A nanobody against a Bacillales 2'-5' RNA ligase family protein

The target was a 2'-5' RNA ligase family protein from Bacillales, or possibly one domain of it. The site lay across a stretch of beta strands and the loops and helices beside them.

Target sequence: MHFFIGIVPPDEYVCQTTRFQRQWPNNALPQDVEPHITVKAQGGLTPDGSWIDAVKCVCSGFPAFQVSLHQPMFFSRDVLFLSVRSEKIHSLHERLVHAISPSTELIKRYFELESYSPHLTLGQTYWGLTHEELMQMLRKAEQELTPYPTFDVNFVRIYREIERDRYVKYVDVPLARSEKGCS

Starting nanobody: DVQLVESGGGLVQPGGSLRLSCAASGFTSSLLLMGWFRQAPGKEREFIGAIIVKADQAFYAVSEKGRFTISRDNSKNTLYLQMNSLRPEDTAVYYCAAKTKYYGLDEGYEYWGQGTLVTVSS

In silico complex, binder last:
């Protein structure tokens, strides 16, 4: 059982993106998790939930902020994603990691802190697509997923694994309207 | 301060290959991203791709369609761009860039080289 924490685009865009992903019947991704931007990966998010109060504390002191989605890009030949622009997303990521305090090994394994690259995955070979299908997806994304949204992040979403690789919303944790909610 | 110096540009025939280098010096330990841009005559500067320095993970803008590879030699603070299957539309000045702050993957680059010209012509 695993958890991760994400940022969710506006509902309309989540629906648009999900509909887009489903154009490839062999794509398992939209059946396993909704479109999101991971802000804290699984490392240190233990099944006993002992870290949840720390997450709430960080979020209560972190003002709502803006995120923009932008042009599609690839990690290697295996992962097609929408790029992310934000002045604050790395700061939120760092505060969450420090509050949870995962081991150095887990930070490295999950590409956290200085290795963190926020993104919204559209498709991945792990989820059943070939590289050629990802290239087709890329061309359609430029036509069907524009304009890319700019939106306010007012909460983060904790996701819980309910079966291997399938994640659902567990709880939304609101951000602050002002700085310094926790001491 | 960070200084970036590109090299390896030149004339190449269509279908050919070329490898560009970017030597980084100065306070390079604070770099988050190093990347490549290009600017064809009369056009805006175009993002090619970049590498996340600490993860040693490259990512690419979609327009190059898998023909280019970005890599880095950490011991030499050198970024590379391997370009294959070159076409006349790849003719441009190629720039190395680097940044210490996160604000999107393709903008907010703080340090720039002077550029190296690549000409693809038969």
């Amino acid at each position: 059982m695993h958890f991760f924490i994400g940022i969710v685009p506006p509902d309309e865009y989540v629906c648009q993106t999900t509909r887009f992903q489903r154009q490839w019947p062999n794509n398992a991704l939209p059946q396993d998790v909704e479109p999101h931007i991971t802000v804290k990966a699984q490392g240190g998010l233990t099944p006993d939930g002992s870290w949840i109060d720390a997450v709430k504390c960080v979020c209560s002191g972190f003002p709502a902020f803006q995120v923009s989605l932008h042009q599609p890009m690839f990690f290697s030949r295996d992962v097609l994603f929408l790029s992310v622009r934000s002045e604050k997303i790395h700061s939120l990521h760092e505060r969450l990691v420090h509050a949870i305090s995962p081991s150095t090994e887990l930070i490295k394994r999950y590409f956290e802190l200085e290795s963190y690259s926020p993104h919204l995955t559209l498709g991945q070979t792990y989820w059943g697509l070939t590289h050629e299908e990802l290239m087709q997806m890329l061309r359609k994304a430029e036509q069907e997923l524009t304009p890319y949204p700019t939106f306010d992040v007012n909460f983060v979403r904790i996701y819980r694994e309910i079966e291997r690789d399938r994640y659902v919303k567990y709880v939304d944790v609101p951000l602050a309207r002002s700085e310094k909610g926790c001491s | 301060d960070v200084q970036l110096v590109e090299s390896g540009g030149g004339l190449v025939q269509p279908g050919g290959s070329l490898r560009l280098s970017c030597a980084a010096s100065g306070f390079t330990s604070s770099l988050l991203l190093m990347g490549w841009f290009r600017q064809a005559p009369g056009k805006e500067r175009e993002f090619i791709g970049a590498i996340i320095v600490k993860a040693d993970q490259a990512f690419y803008a979609v327009s190059e369609k898998g023909r280019f590879t970005i890599s880095r030699d950490n011991s030499k603070n050198t970024l590379y761009l391997q370009m294959n299957s070159l076409r006349p539309e790849d003719t441009a000045v190629y720039y190395c860039a680097a940044k210490t702050k996160y604000y999107g993957l393709d903008e907010g680059y703080e340090y720039w080289g002077q550029g190296t010209l690549v000409t693809v012509s038969s």

Every structure and binding outcome here was computed, and none was measured. Residues are numbered sequentially along each chain, without an antibody scheme, and substitutions always refer to the binder.

In the starting model, binder F47, F59 and L105 gathered around target M73, while binder Y60 made a backbone hydrogen bond with target F74. CDR2 lay against the target loop carrying F111, E114 and S115, and CDR3 reached target R85 and H90. Each variant was compared with its parent sequence, the best design up to that point.

The first substitution was D106M, in CDR3. The aspartate had hydrogen-bonded to target Q71, touched M73 and formed a salt bridge with R85. My reading of the prediction was that D106M strengthened binding, and it was carried forward. The methionine lay against target Q71 and M73, while binder Y103 gained contact with target R85 and a backbone hydrogen bond to S86. Nonpolar packing and this adjustment of the loop probably outweighed the lost charge pair.

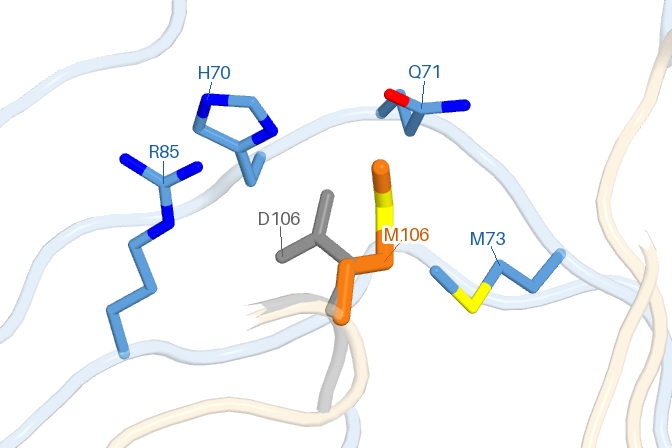
D106M beside target Q71, M73 and R85, with the old side chain gray, the new one orange and target residues blue. Dashes in these pictures mark polar contacts in a single prediction; the discussion ignores those that don't recur across predictions.

A55G+Y102A trimmed a CDR2 alanine that touched target F111 and S115, and a CDR3 tyrosine that bonded to the target V84 backbone and rested against I89, H90 and P118. With this pair, the binder was predicted to bind far less avidly. No reliable pose emerged. Losing the tyrosine ring seemed the likelier cause, but the glycine could also have loosened CDR2.

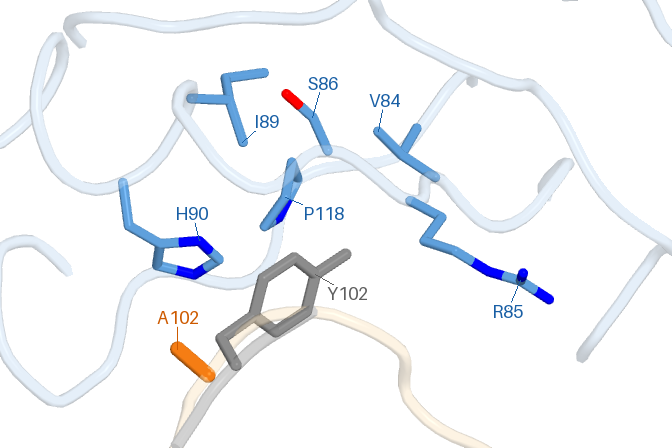
Y102A with target V84, I89, H90 and P118.

F59W+M106Y enlarged CDR2's F59, which lay on target M73, F75 and F81, and M106, which lay on target Q71 and M73. This yielded a binder expected to grip much less firmly than the parent sequence. Its placement was too uncertain to assign contacts, though crowding around target M73 was a plausible explanation.

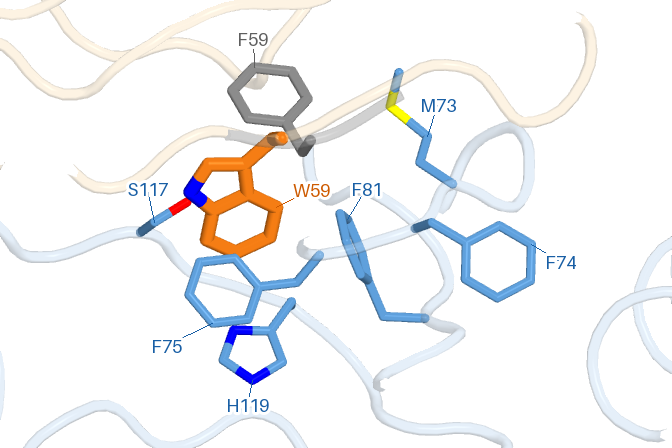
F59W with target M73, F75 and F81.

K54V+L105V+M106G shortened the CDR2 lysine next to target E114, the CDR3 leucine on target M73 and F81, and the methionine on target Q71 and M73. Set against the parent sequence, the variant bound far more weakly in the prediction and found no convincing position. Stripping cover from target M73 may have hurt, but the substitutions could not be judged separately.

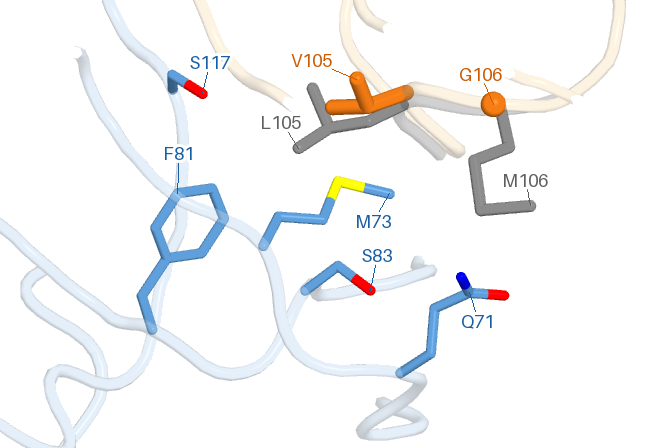
L105V+M106G, laid onto the earlier design's pose, with target Q71, M73 and F81.

Q57Y replaced a CDR2 glutamine that leaned on target F75. Computed binding strength seemed lower than for the parent sequence. The tyrosine still touched F75 and found no new partner, so the contacts did not explain the decline.

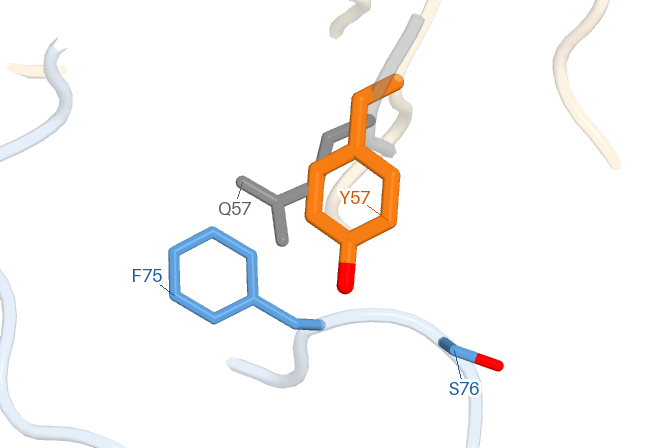
Q57Y with target F75 and S76.

Q57I put a branched aliphatic side chain in place of the same glutamine on target F75. I took the prediction to mean that Q57I strengthened binding, and it joined D106M in the parent sequence. The isoleucine kept F75 and also reached target F111. Since tyrosine had not managed that, the shape of the side chain probably mattered as well as its hydrophobicity.

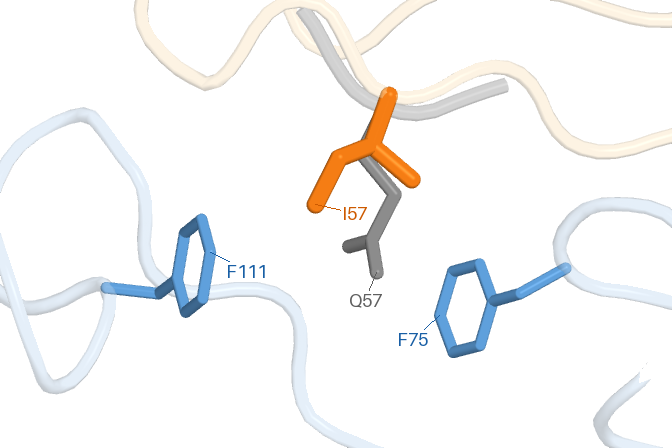
Q57I with target F75 and F111.

M106R put a positive charge where methionine had rested on target Q71 and M73. With M106R, the modelled binder bound less avidly. The arginine retained M73 but lost Q71, and a new salt bridge between binder K54 and target E114 did not make up the difference. The like charge of nearby target R85 may also have counted against it.

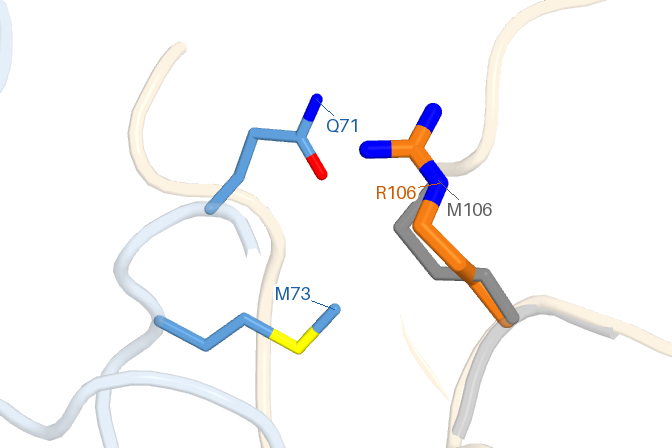
M106R with target Q71 and M73.

Y102W exchanged the tyrosine that bonded to the target V84 backbone and sat against I89, H90 and P118. It yielded a binder predicted to grip far less firmly. The tryptophan kept only H90, while binder I52 lost target S117 and binder Y103 lost its backbone bond to target S86. In this setting the larger ring, lacking the hydroxyl, apparently seated poorly and disturbed other contacts.

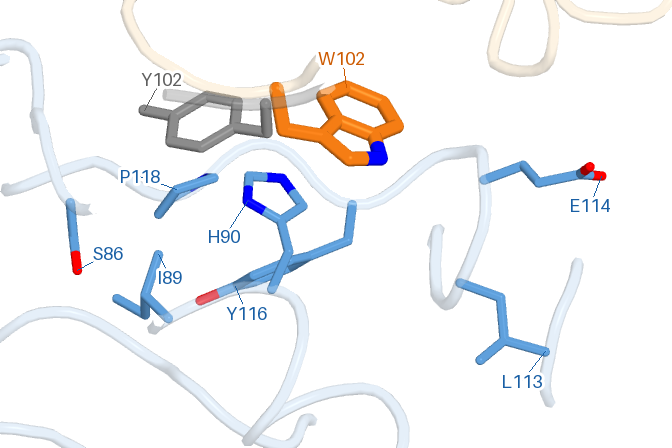
Y102W with target S86, I89, H90 and P118.

L32N+L105Y changed a CDR1 leucine that only grazed target H90 and E114, along with the CDR3 leucine on target M73 and F81. Against the parent sequence, predicted binding was much weaker. There was no trustworthy pose to inspect, and this variant alone could not show which substitution was responsible.

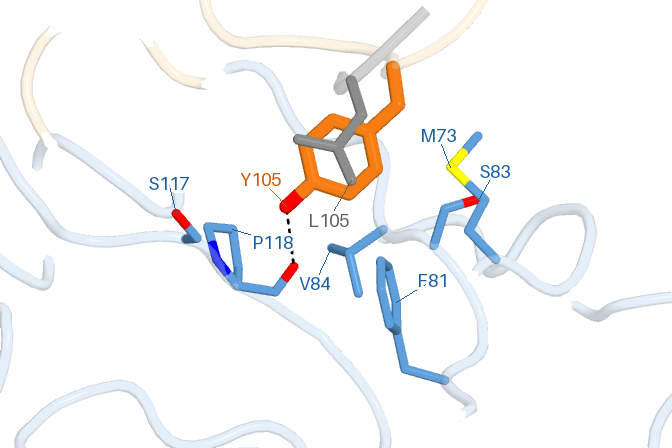
L105Y with target M73, F81, S117 and P118.

L33R replaced a CDR1 leucine that had no consistent contact with the target. Binding strength appeared lower than for the parent sequence in the calculation. The arginine hydrogen-bonded to the backbone of target E114 and Y116, binder K54 paired with E114, and binder L105 reached target S83. However, binder I52 and A55 lost target S117 and S115 respectively, and binder Y102 lost its bond to target V84. The new bonds seemed to come at the expense of the existing fit.

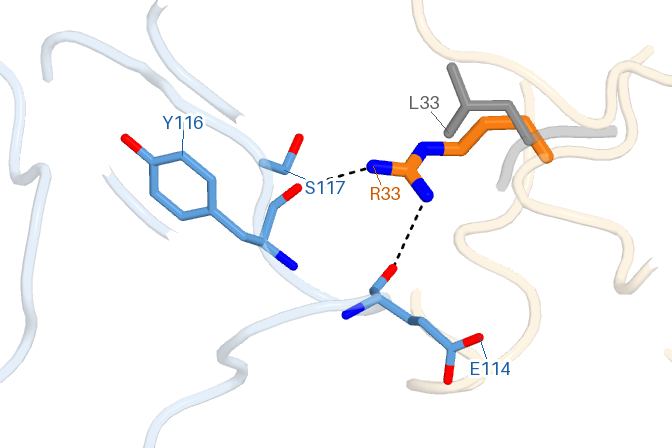
L33R with target E114, Y116 and S117.

I52R+K54R+M106D altered the CDR2 isoleucine on target S115 and S117, the lysine beside target E114, and the methionine on target Q71 and M73. My reading was that the combination greatly weakened predicted binding. Binder R52 bonded to target S117 and the backbone of E114 and Y116, binder R54 formed a salt bridge with E114, and binder D106 recovered its original contacts. Meanwhile binder A55 left target F111, binder F59 left target M73, and binder Y102 lost its bond to target V84. The added polar contacts, which carry a desolvation cost, probably could not repay those losses.

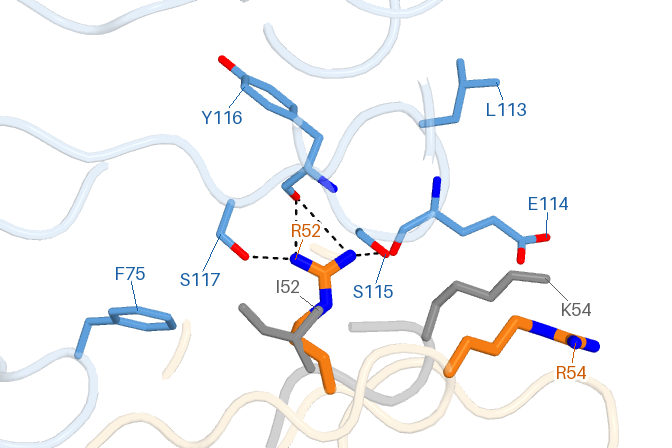
I52R+K54R with target E114, S115, Y116 and S117.

L32N was then made alone, at the leucine that brushed target H90 and E114. With it, the binder was expected to bind far less avidly, and it could not be placed reliably. This substitution was therefore enough to account for the L32N+L105Y result. Such marginal contacts did not explain so large an effect, though the leucine may have supported the binder's own loops.

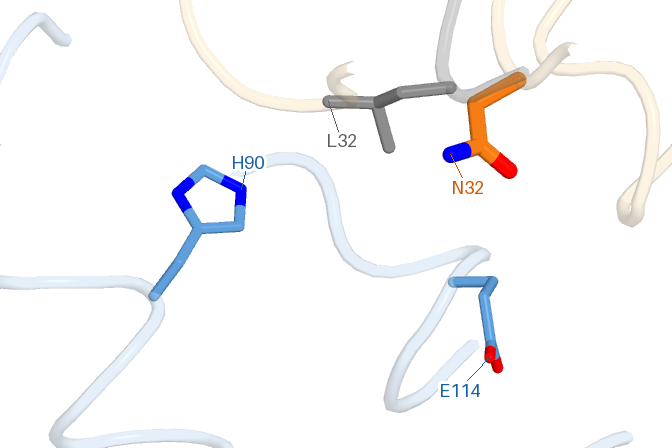
L32N with target H90 and E114.

L33V+K54R+M106D changed a leucine with no regular target partner, the lysine against target E114, and the methionine on target Q71 and M73. The resulting binder was modelled as gripping much less firmly, with no well-defined pose. Undoing the favorable D106M probably contributed, although the other substitutions may have shared the blame.

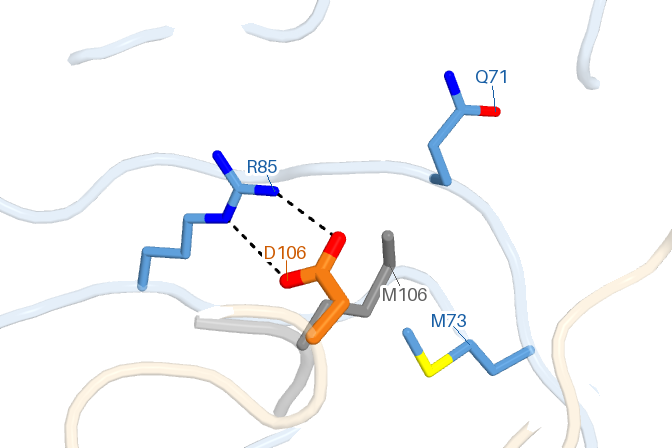
M106D with target Q71, M73 and R85.

L33R+Y102W+L105Y changed CDR1 and CDR3 together. Binder L33 had no steady partner, Y102 held target V84, I89, H90 and P118, and binder L105 covered target M73 and F81. Compared with the parent sequence, this variant was predicted to bind tighter, and all three substitutions were kept.

Binder R33 bonded to target S117 and the backbone of E114 and Y116, and binder W102 lay against target V84, H90 and P118. Binder Y105 spread across target M73, F75, F81, S83, S117 and P118, hydrogen-bonding to the backbone of S117 and P118. Binder L32 settled against target E114, binder K54 formed a salt bridge with it, and binder Y60 reached target S76, although binder I52, A55 and F59 lost target S117, S115 and M73 respectively. L33R and Y102W had each been unfavorable alone, so the tyrosine may have supported an arrangement that suited both. L105Y was never isolated, however, and the credit belonged to the combination.

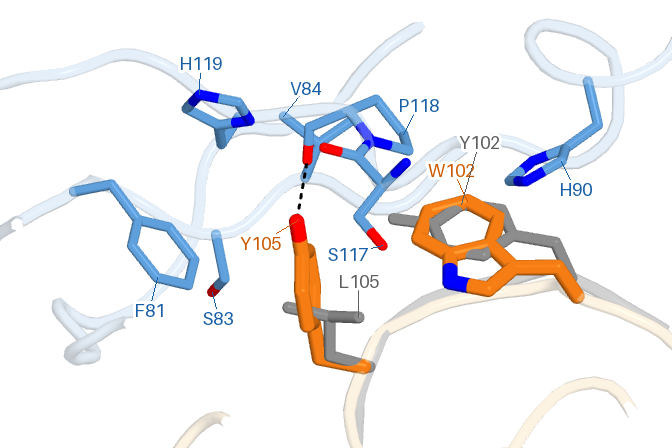
L105Y+Y102W with target F81, S83, H90, S117 and P118.

L32N+Y103K replaced the leucine now resting on target E114 and a CDR3 tyrosine that by then only skimmed target R85 and S86. Predicted binding strength seemed higher than for the parent sequence, and both substitutions were retained. The asparagine hydrogen-bonded to the target E114 backbone, while the lysine made no lasting contact. Binder F59 regained target M73, and binder W102 lost target V84. The remodelled interface, with R33 next door, may have positioned an asparagine that the earlier design could not use, but a contribution from Y103K could not be excluded.

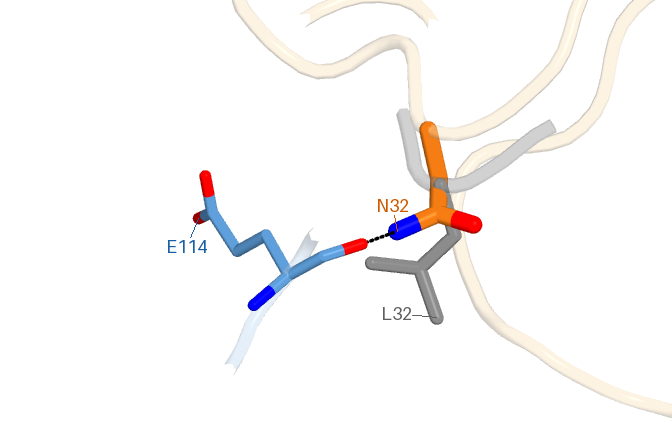
L32N with target E114.

That variant was the best overall. It carried L32N+L33R+Q57I+Y102W+Y103K+L105Y+D106M and was predicted to bind far better than the starting nanobody, with a confidently modelled interface.

Final sequence: DVQLVESGGGLVQPGGSLRLSCAASGFTSSLNRMGWFRQAPGKEREFIGAIIVKADIAFYAVSEKGRFTISRDNSKNTLYLQMNSLRPEDTAVYYCAAKTKWKGYMEGYEYWGQGTLVTVSS

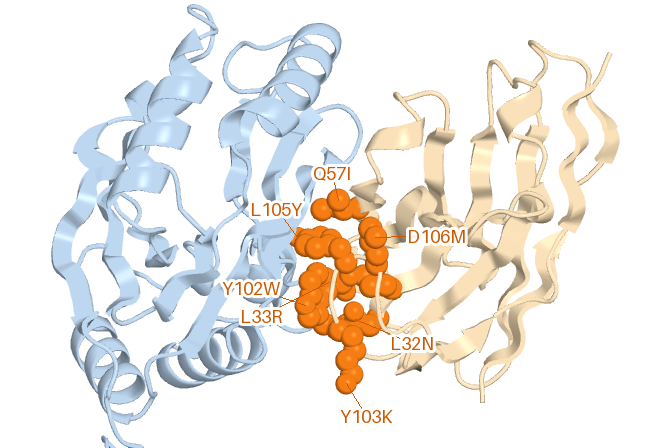
The final complex, with the target pale blue, the binder pale orange and side chains that differ from the start as orange spheres.

Taken together, the predictions favored a binder that covered the target's M73, F75 and F81 patch with aromatic side chains, here F47, F59 and Y105, flanked by backbone bonds from binder A58 and Y60 to target S76 and F74. Against target H90 and P118 they favored an aromatic residue at binder position 102, with tryptophan succeeding only alongside R33 and Y105. The target loop from E114 to P118 suited hydrogen-bond donors directed at its backbone, supplied by binder N32, R33 and Y105, with binder K54 pairing with E114. Isoleucine was preferred at binder position 57, near target F111, and methionine at binder position 106, although the latter was not among the final model's interface contacts.

The predictions argued against tyrosine at binder position 57, either charge at 106, and combinations that shrank the contacting side chains of CDR3 or traded packing for polar bonds. They also disfavored N32, R33 or W102 introduced alone, and favored these residues only in the company of other substitutions.